Recognition of an ankyrin repeat surface by a helical minibinder

A protein surface rich in charged and polar groups is already well served by water, and a partner must replace the hydrogen bonds it displaces. The target here, a segment with three ankyrin repeats from Symmachiella, posed this problem with a site where arginines and aspartates lay among scattered nonpolar side chains.

Target sequence: MTSMIIGCGATAGGVNIWTAVEQNDPVAIKAYSDAGGSLDARSWDGSTPLIVAIDLEKRDSFKALLEHGADPDIITSGNRCATHLAALKDGTYWLKTALDLGADPNLEIMIDDRFRSGTPFRYAISNSSLENVRLLVEHGVDIDKTDSVGRHPIAQAAAQNDFEVVLYLLNQGADYKNARRGNRAFIEIIEQKWRDRSDYRKTEIRKQVETVHAWLKEHD

Starting binder, 93 residues: MTKLQKRIAELKEIVSELEQRDDPLSEEEKKKVFKKLKKAEKEFRKKVKNGELTEEEARDLFIALLQLEDFKRQLGKQVVKYIKEILEEIRKM

Here is the predicted structure of the unmutated complex.
């Protein structure tokens, strides 16, 4: 029944929230909430039920928690936040569900001045998820918002060889002339990637970087 | 300062490095991460066997592993599978 270290008990109405989440049981989650249980309870490691649902990939639990008012904007131990983790998932289910149910698409995780943090948009870029990138842009995020170390999203995508995302952001009006990754301008990153394009094993990647390079020449 | 605490600190350093990079890890870099994970697991198992594992050590290891798992695209399938196995073991304790 129970983990001795994980999933510290939070019970209301005869329902333990951690068990309900692990069993992917929206009816139990509703019953717990109706009985006045906190949907933002903390486990022994500081996770909320929403974080546990994402970690264990319990889709129905995730949706039910949000529908009943769980706060997707809580930052837990290890600087983990539901919407940012959702942006790292394959497919759009997690992120779309969070955004549809009120998650802040622009929430910035702030640690201290030595550790980087970012927005869900940065995490979608990090995951190379064009679908999640599109979703966030459709929600009006600042596509040029830098992370805490000054990296522009389009320059990050370029460094990752994610040229589909690069092209998408260019067509959305990204400030490509001023975009940077550290001391390297986005345009310099693309030029180098284009010059070295024969090193890419996949023909698709070579064609994508050629398309981006042509875009930049056309808009010079 | 225990060997396990040292291994956890090494994992946290990897998390910080992964946060700052945009490019995929090379096979050699993945191998390095895997080696450090194996060292951490070894010390964890010793502490469990000897009854010496503290709640703080278990929590710190668990959080570091969760953070590493969040970088699945960079770490690759085998490293992430290994992390998940350790996480599952800790959850069962």
């Amino acid at each position: 029944m129970t983990s001795m270290i994980i999933g510290c008990g939070a019970t209301a109405g005869g329902v333990n929230i951690w068990t309900a989440v692990e069993q992917n049981d929206p009816v139990a989650i509703k019953a717990y909430s109706d009985a006045g249980g906190s949907l933002d309870a903390r486990s022994w490691d500081g996770s909320t039920p929403l974080i546990v649902a994402i970690d264990l990939e319990k889709r129905d639990s995730f949706k039910a928690l949000l529908e009943h008012g769980a706060d997707p904007d809580i930052i837990t131990s290890g600087n983990r936040c539901a919407t940012h983790l959702a942006a790292l998932k394959d497919g759009t289910y997690w992120l779309k569900t969070a955004l549809d149910l009120g998650a802040d698409p622009n929430l910035e995780i702030m640690i201290d001045d030595r550790f980087r943090s970012g927005t869900p948009f940065r995490y979608a870029i990090s995951n190379s998820s064009l679908e999640n990138v599109r979703l966030l842009v459709e929600h009006g995020v600042d596509i040029d918002k830098t992370d805490s170390v000054g990296r522009h999203p389009i320059a990050q995508a370029a460094a990752q060889n994610d040229f589909e995302v690069v092209l998408y952001l260019l067509n959305q009006g990204a400030d490509y002339k001023n975009a940077r990754r550290g001391n390297r301008a986005f345009i310099e990153i693309i030029e180098q990637k284009w010059r070295d394009r024969s090193d890419y094993r996949k023909t698709e990647i070579r064609k994508q970087v050629e398309t981006v390079h042509a875009w930049l020449k056309e808009h010079d | 300062m225990t060997k396990l605490q040292k291994r956890i600190a090494e994992l946290k350093e990897i998390v910080s490095e992964l946060e700052q990079r945009d490019d995929p890890l090379s096979e050699e870099e993945k191998k390095k991460v895997f080696k450090k994970l194996k060292k951490a697991e070894k010390e964890f198992r010793k502490k469990v066997k000897n009854g010496e594992l503290t709640e703080e050590e278990a929590r710190d290891l668990f959080i570091a592993l969760l953070q590493l798992e969040d970088f699945k695209r960079q770490l690759g399938k085998q490293v992430v599978k290994y992390i998940k196995e350790i996480l599952e073991e800790i959850r069962k304790m």

All structures and effects described here were computed, and none was tested by experiment.

In the starting model, the binder's third helix ran from target Trp44 and Asp45, past Arg80, to Ser128. Its first helix and the following loop met target Arg116, Arg151 and Arg181, while its fourth helix touched target Trp44 and Leu56. Each step was compared with the parent sequence, the best design up to that point.

The first mutation, M93A, was predicted to loosen binding. The binder's C-terminal Met93 had only grazed target Met4, and alanine kept no steady contact. Elsewhere, binder Glu19 lost its salt bridge to target Arg116, and binder Arg73 its hydrogen bond to target Ser128. The small local change did not readily explain these losses.

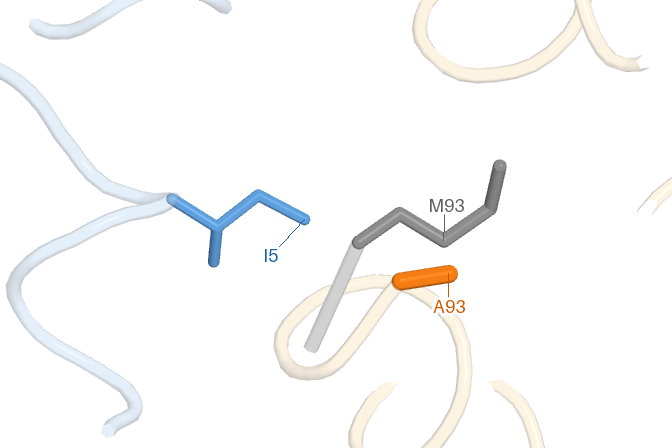
M93A near target Ile5, with the old side chain in gray, the new one in orange and the target in blue. Here and below, any dashes link polar atoms that lie close in one sampled model; the text counts only contacts that most of the models share.

Carrying I63Q, the binder was expected to attach less firmly. Ile63, in its third helix, had rested against target Ser77, whereas glutamine formed a hydrogen bond to the backbone of target Asp45. The new bond apparently did not repay the lost packing and the cost of stripping water from an amide.

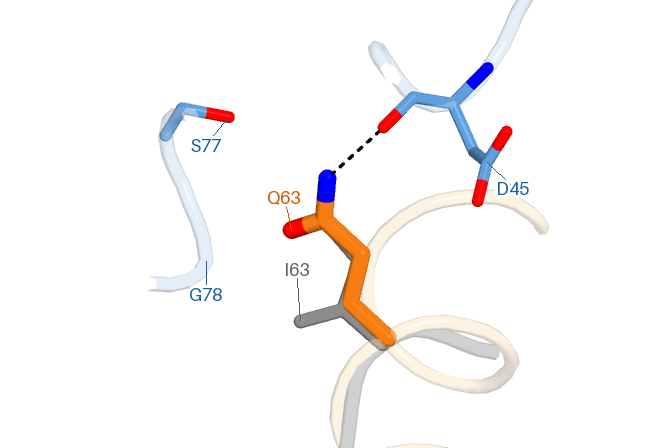
I63Q with target Asp45, Ser77 and Gly78.

With M93E, modelled binding was weaker. Like alanine, glutamate found no lasting partner on the target. Together the results suggested a preference for a sizeable nonpolar residue at the binder's C terminus, although the contact involved was marginal.

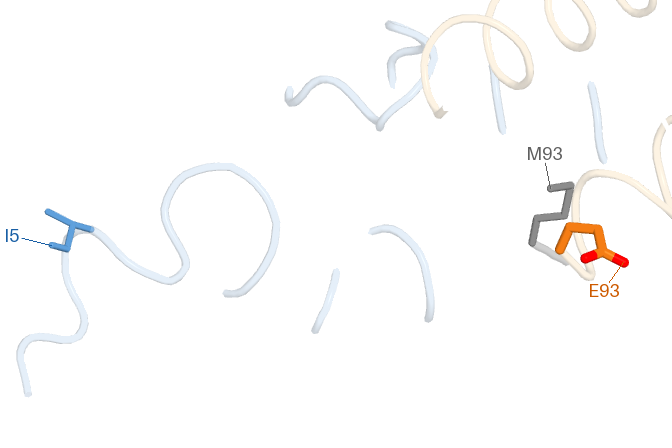
M93E near target Ile5.

In the Q20E variant, predicted recognition was about equal to that of the parent sequence. Gln20, in the binder's first helix, had made a backbone hydrogen bond to target Arg151. Glutamate instead lay against target Arg116, and neighbouring binder Glu19 gained a salt bridge to target Arg114. The exchange brought no clear benefit, and glutamine stayed.

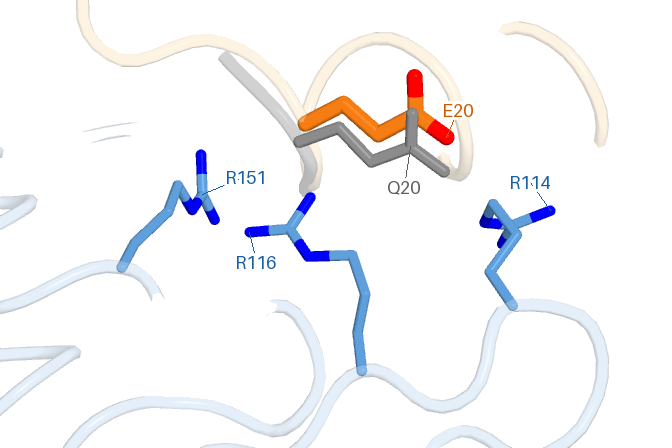
Q20E with target Arg114, Arg116 and Arg151.

E19N was predicted to tighten binding and entered the parent sequence. This first-helix position gave up its salt bridge to target Arg116 but kept its backbone hydrogen bond to that residue, added another to target Arg122 and packed against target Ile111. An exposed ion pair often yields little net energy in water, and the shorter, neutral amide may simply have fitted better.

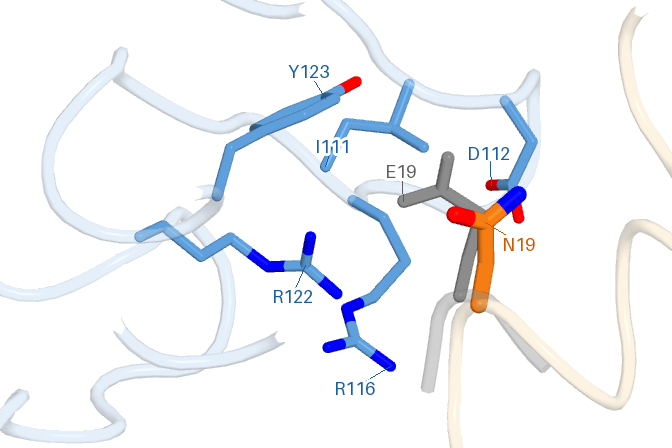
E19N with target Ile111, Asp112, Arg116, Arg122 and Tyr123.

Bearing A58T, the binder attached about as firmly in the model. Ala58 of the third helix had scarcely reached target Trp44, while threonine lay against it. Binder Asn19 meanwhile lost its backbone bond to target Arg122. The mutation was not retained.

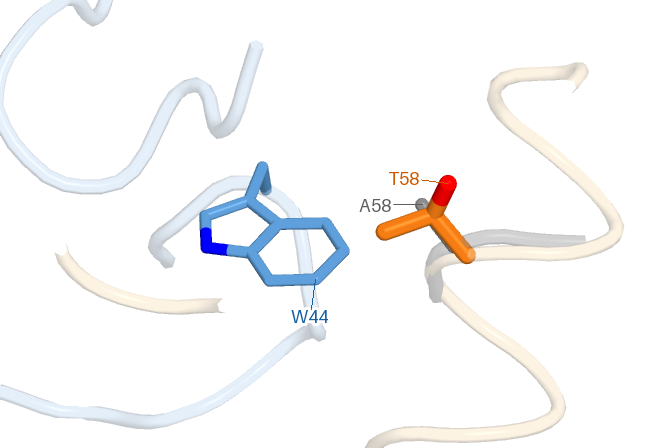
A58T beside target Trp44.

When F62H and I90V were introduced together, binding was computed to be weaker. In the third helix, histidine preserved the packing of Phe62 against target Trp44 and Asp45 and added a hydrogen bond to the aspartate. In the fourth, shortening Ile90 to valine nearly removed its contact with Trp44, and binder Arg91 parted from target Leu56. Poorer nonpolar cover around the tryptophan was a plausible cause, but neither mutation could be blamed alone.

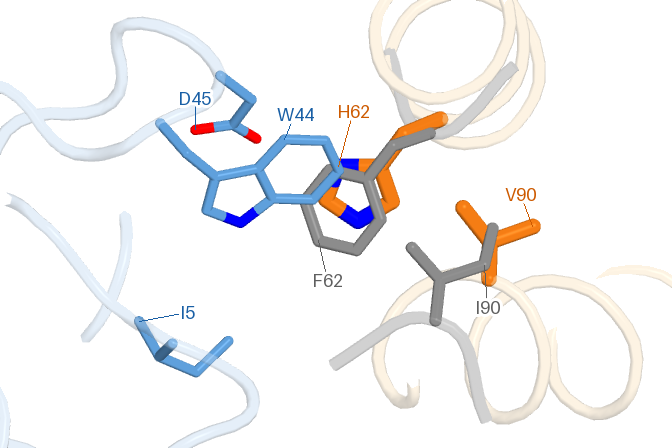
F62H and I90V with target Ile5, Trp44 and Asp45.

The R73E variant showed poorer predicted recognition. Arg73 of the binder's third helix had lain along target Asn127 and Ser128 and donated a hydrogen bond to the serine. Glutamate only brushed these residues and target Ser126, which suggested that reach and hydrogen bond donation mattered here, perhaps along with charge.

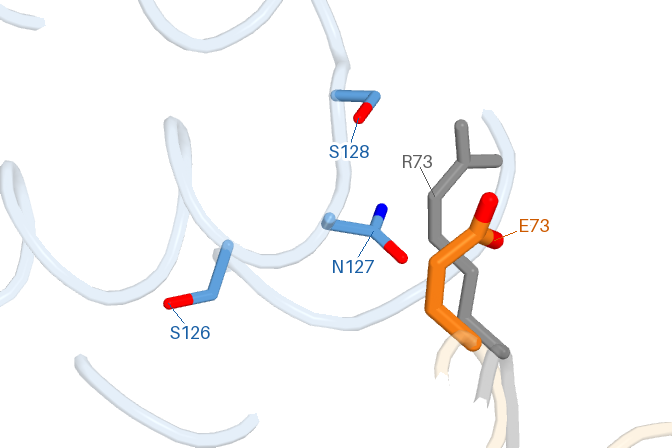
R73E with target Ser126, Asn127 and Ser128.

The combination of D70Y and R73E was predicted to bind far more loosely. Binder Asp70, also in the third helix, had formed a salt bridge with target Arg80 and touched Leu88, despite the like charge of target Asp55 nearby. Tyrosine packed against target Leu88, Tyr123 and Ser126 but forfeited the ion pair, while Glu73 lay against target Asn127 and Ser128 in a shifted pose. Since R73E alone had cost less, replacing Asp70 probably added to the damage.

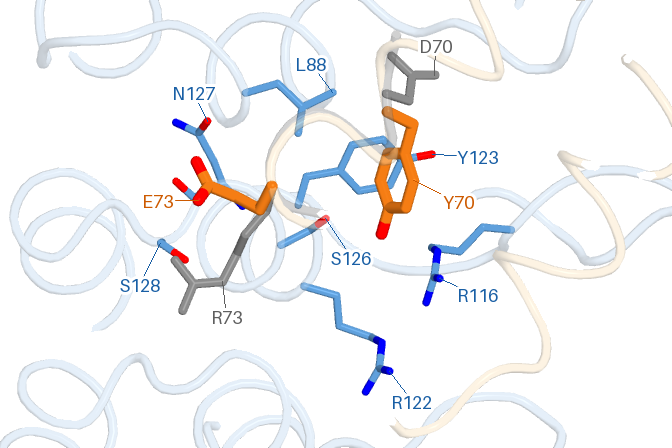
D70Y and R73E, with the old binder laid onto the new pose, near target Leu88, Tyr123, Ser126, Asn127 and Ser128.

Carrying S16Q and L66F, the binder was expected to attach much less firmly. In the first helix, Ser16 had made a hydrogen bond to target Arg114, which glutamine traded for contact with target Phe115. In the third, Leu66 had rested on target Arg80, and phenylalanine extended to target Asp55 as well. A rigid ring may have suited this charged patch poorly, although the two effects were not separated.

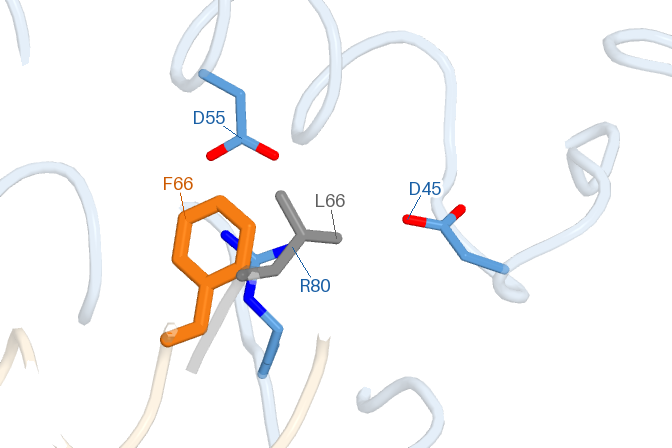
L66F with target Asp45, Asp55 and Arg80.

With S16R, modelled binding was about as strong as before, and serine was kept. Arginine replaced the hydrogen bond to target Arg114 with packing against the same residue, bringing like charges together. Either the serine's bond contributed little, or the added packing offset both its loss and the repulsion.

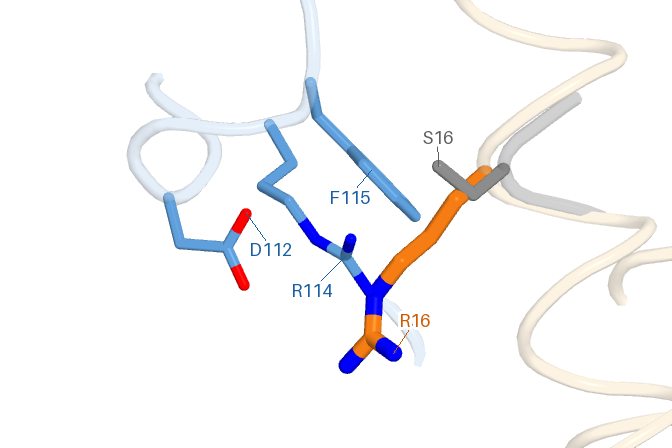
S16R with target Asp112, Arg114 and Phe115.

In the F71K variant, predicted recognition improved, and the mutation joined E19N in the parent sequence. Neither side chain at this third-helix position made steady contact with the target, so direct contacts did not explain the gain. Elsewhere, binder Asn19 exchanged its backbone bond to target Arg122 for a hydrogen bond to target Asp112, possibly reflecting a small change in how the helices sat.

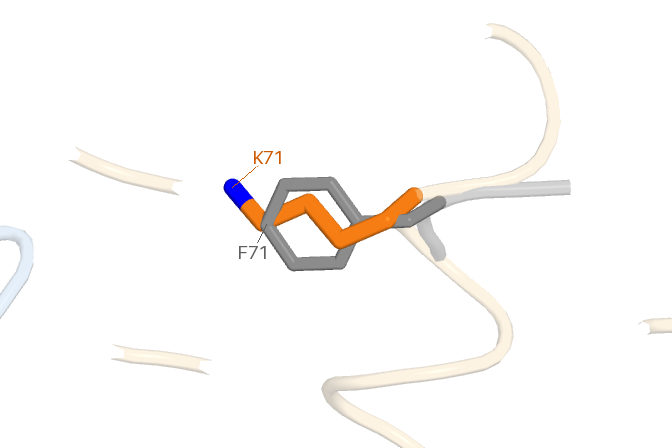
F71K, with no target residue close enough to be drawn.

F62Y was predicted to bind about as tightly as the parent sequence and was not adopted. Tyrosine covered target Trp44 and Asp45 as phenylalanine had. The shared six-membered ring apparently supplied the useful contact, with the hydroxyl merely tolerated.

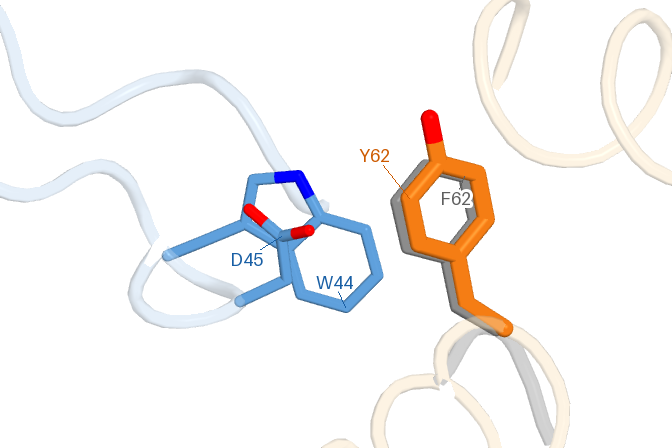
F62Y with target Trp44 and Asp45.

Bearing M93L, the binder attached with about equal firmness in the model, and methionine stayed. Met93 had no steady contact in this parent sequence, whereas leucine settled against target Met4. Set beside alanine and glutamate, the result was consistent with a large nonpolar residue being sufficient at the terminus.

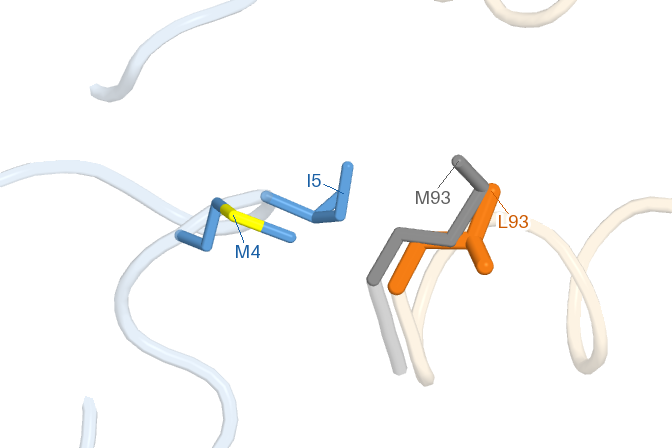
M93L with target Met4 and Ile5.

When D23E and L37V were made together, binding was computed to be stronger, and both were carried forward. Asp23, in the loop after the binder's first helix, had only skimmed target Ala159. Glutamate, longer by a methylene group, formed a salt bridge with target Arg181. Position 37, in the second helix, had no steady target contact before or after, and binder Arg91 gained a backbone hydrogen bond to target Ser3. The new ion pair offered the simplest explanation, but the step did not isolate it.

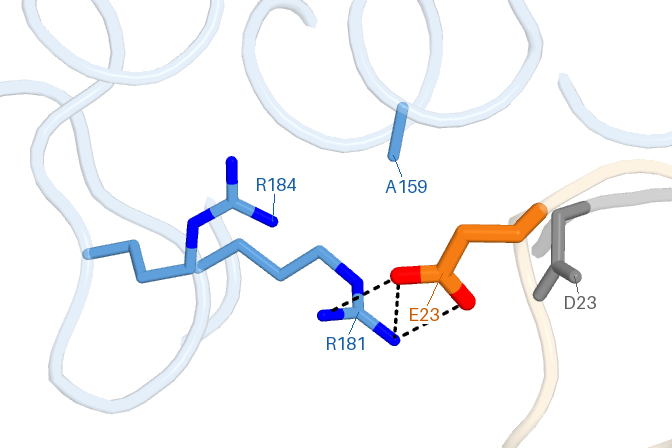
D23E with target Ala159, Arg181 and Arg184.

In the variant combining P24S and L66E, predicted recognition was far poorer. Binder Pro24, in the same loop, had rested against target Gln160, and Leu66 against target Arg80. The mutant could not be placed reliably on the target, so its contacts were unknown. Serine may have slackened the loop, or glutamate may have been repelled by target Asp45 and Asp55.

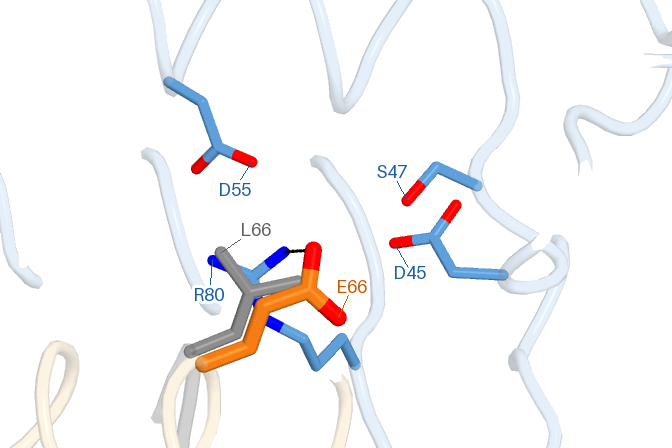
L66E with target Asp45, Ser47, Asp55 and Arg80.

D22E together with L66E was predicted to loosen binding greatly. Binder Asp22 had formed salt bridges from the loop to target Arg151 and Arg181 and had touched Gln156. Again no trustworthy arrangement of the complex emerged. Suspicion fell on L66E, common to both steps, but it was never examined alone, and lengthening Asp22 could also have disturbed its ion pairs.

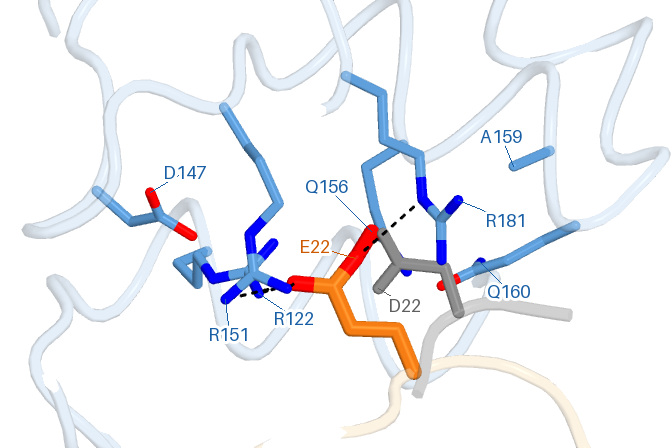
D22E among target residues including Arg151, Gln156, Gln160 and Arg181.

The best design overall carried E19N, D23E, L37V and F71K, and was predicted to bind far better than the starting binder, with a confidently modelled interface.

Final sequence: MTKLQKRIAELKEIVSELNQRDEPLSEEEKKKVFKKVKKAEKEFRKKVKNGELTEEEARDLFIALLQLEDKKRQLGKQVVKYIKEILEEIRKM

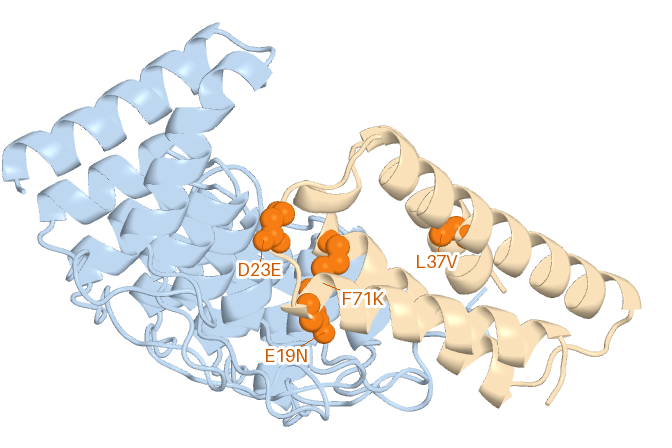
The whole final complex, with the target in pale blue, the binder in pale orange and the side chains that differ from the start as orange spheres.

Taken together, the predictions favored a binder whose third helix matched the target patch by patch. An aromatic ring at binder position 62, phenylalanine or tyrosine, covered target Trp44 together with Ile90 of the fourth helix. Aliphatic Ile63 and Leu66 lay against target Ser77 and Arg80, Asp70 paired with that arginine, and the long Arg73 reached target Asn127 and Ser128. In the first helix and its loop, the favored design placed a small amide at position 19 beside target Ile111 and Asp112, and the carboxylates of Asp22 and Glu23 at the basic patch formed by target Arg151 and Arg181. Lysine was preferred to phenylalanine at position 71, away from direct contact.

The predictions disfavored glutamine at binder position 63, glutamate at 73, and a small or acidic residue at 93. The largest predicted losses, all in double mutants, accompanied replacement of Leu66 or Asp70, which marked the contacts around target Arg80 as the first to preserve.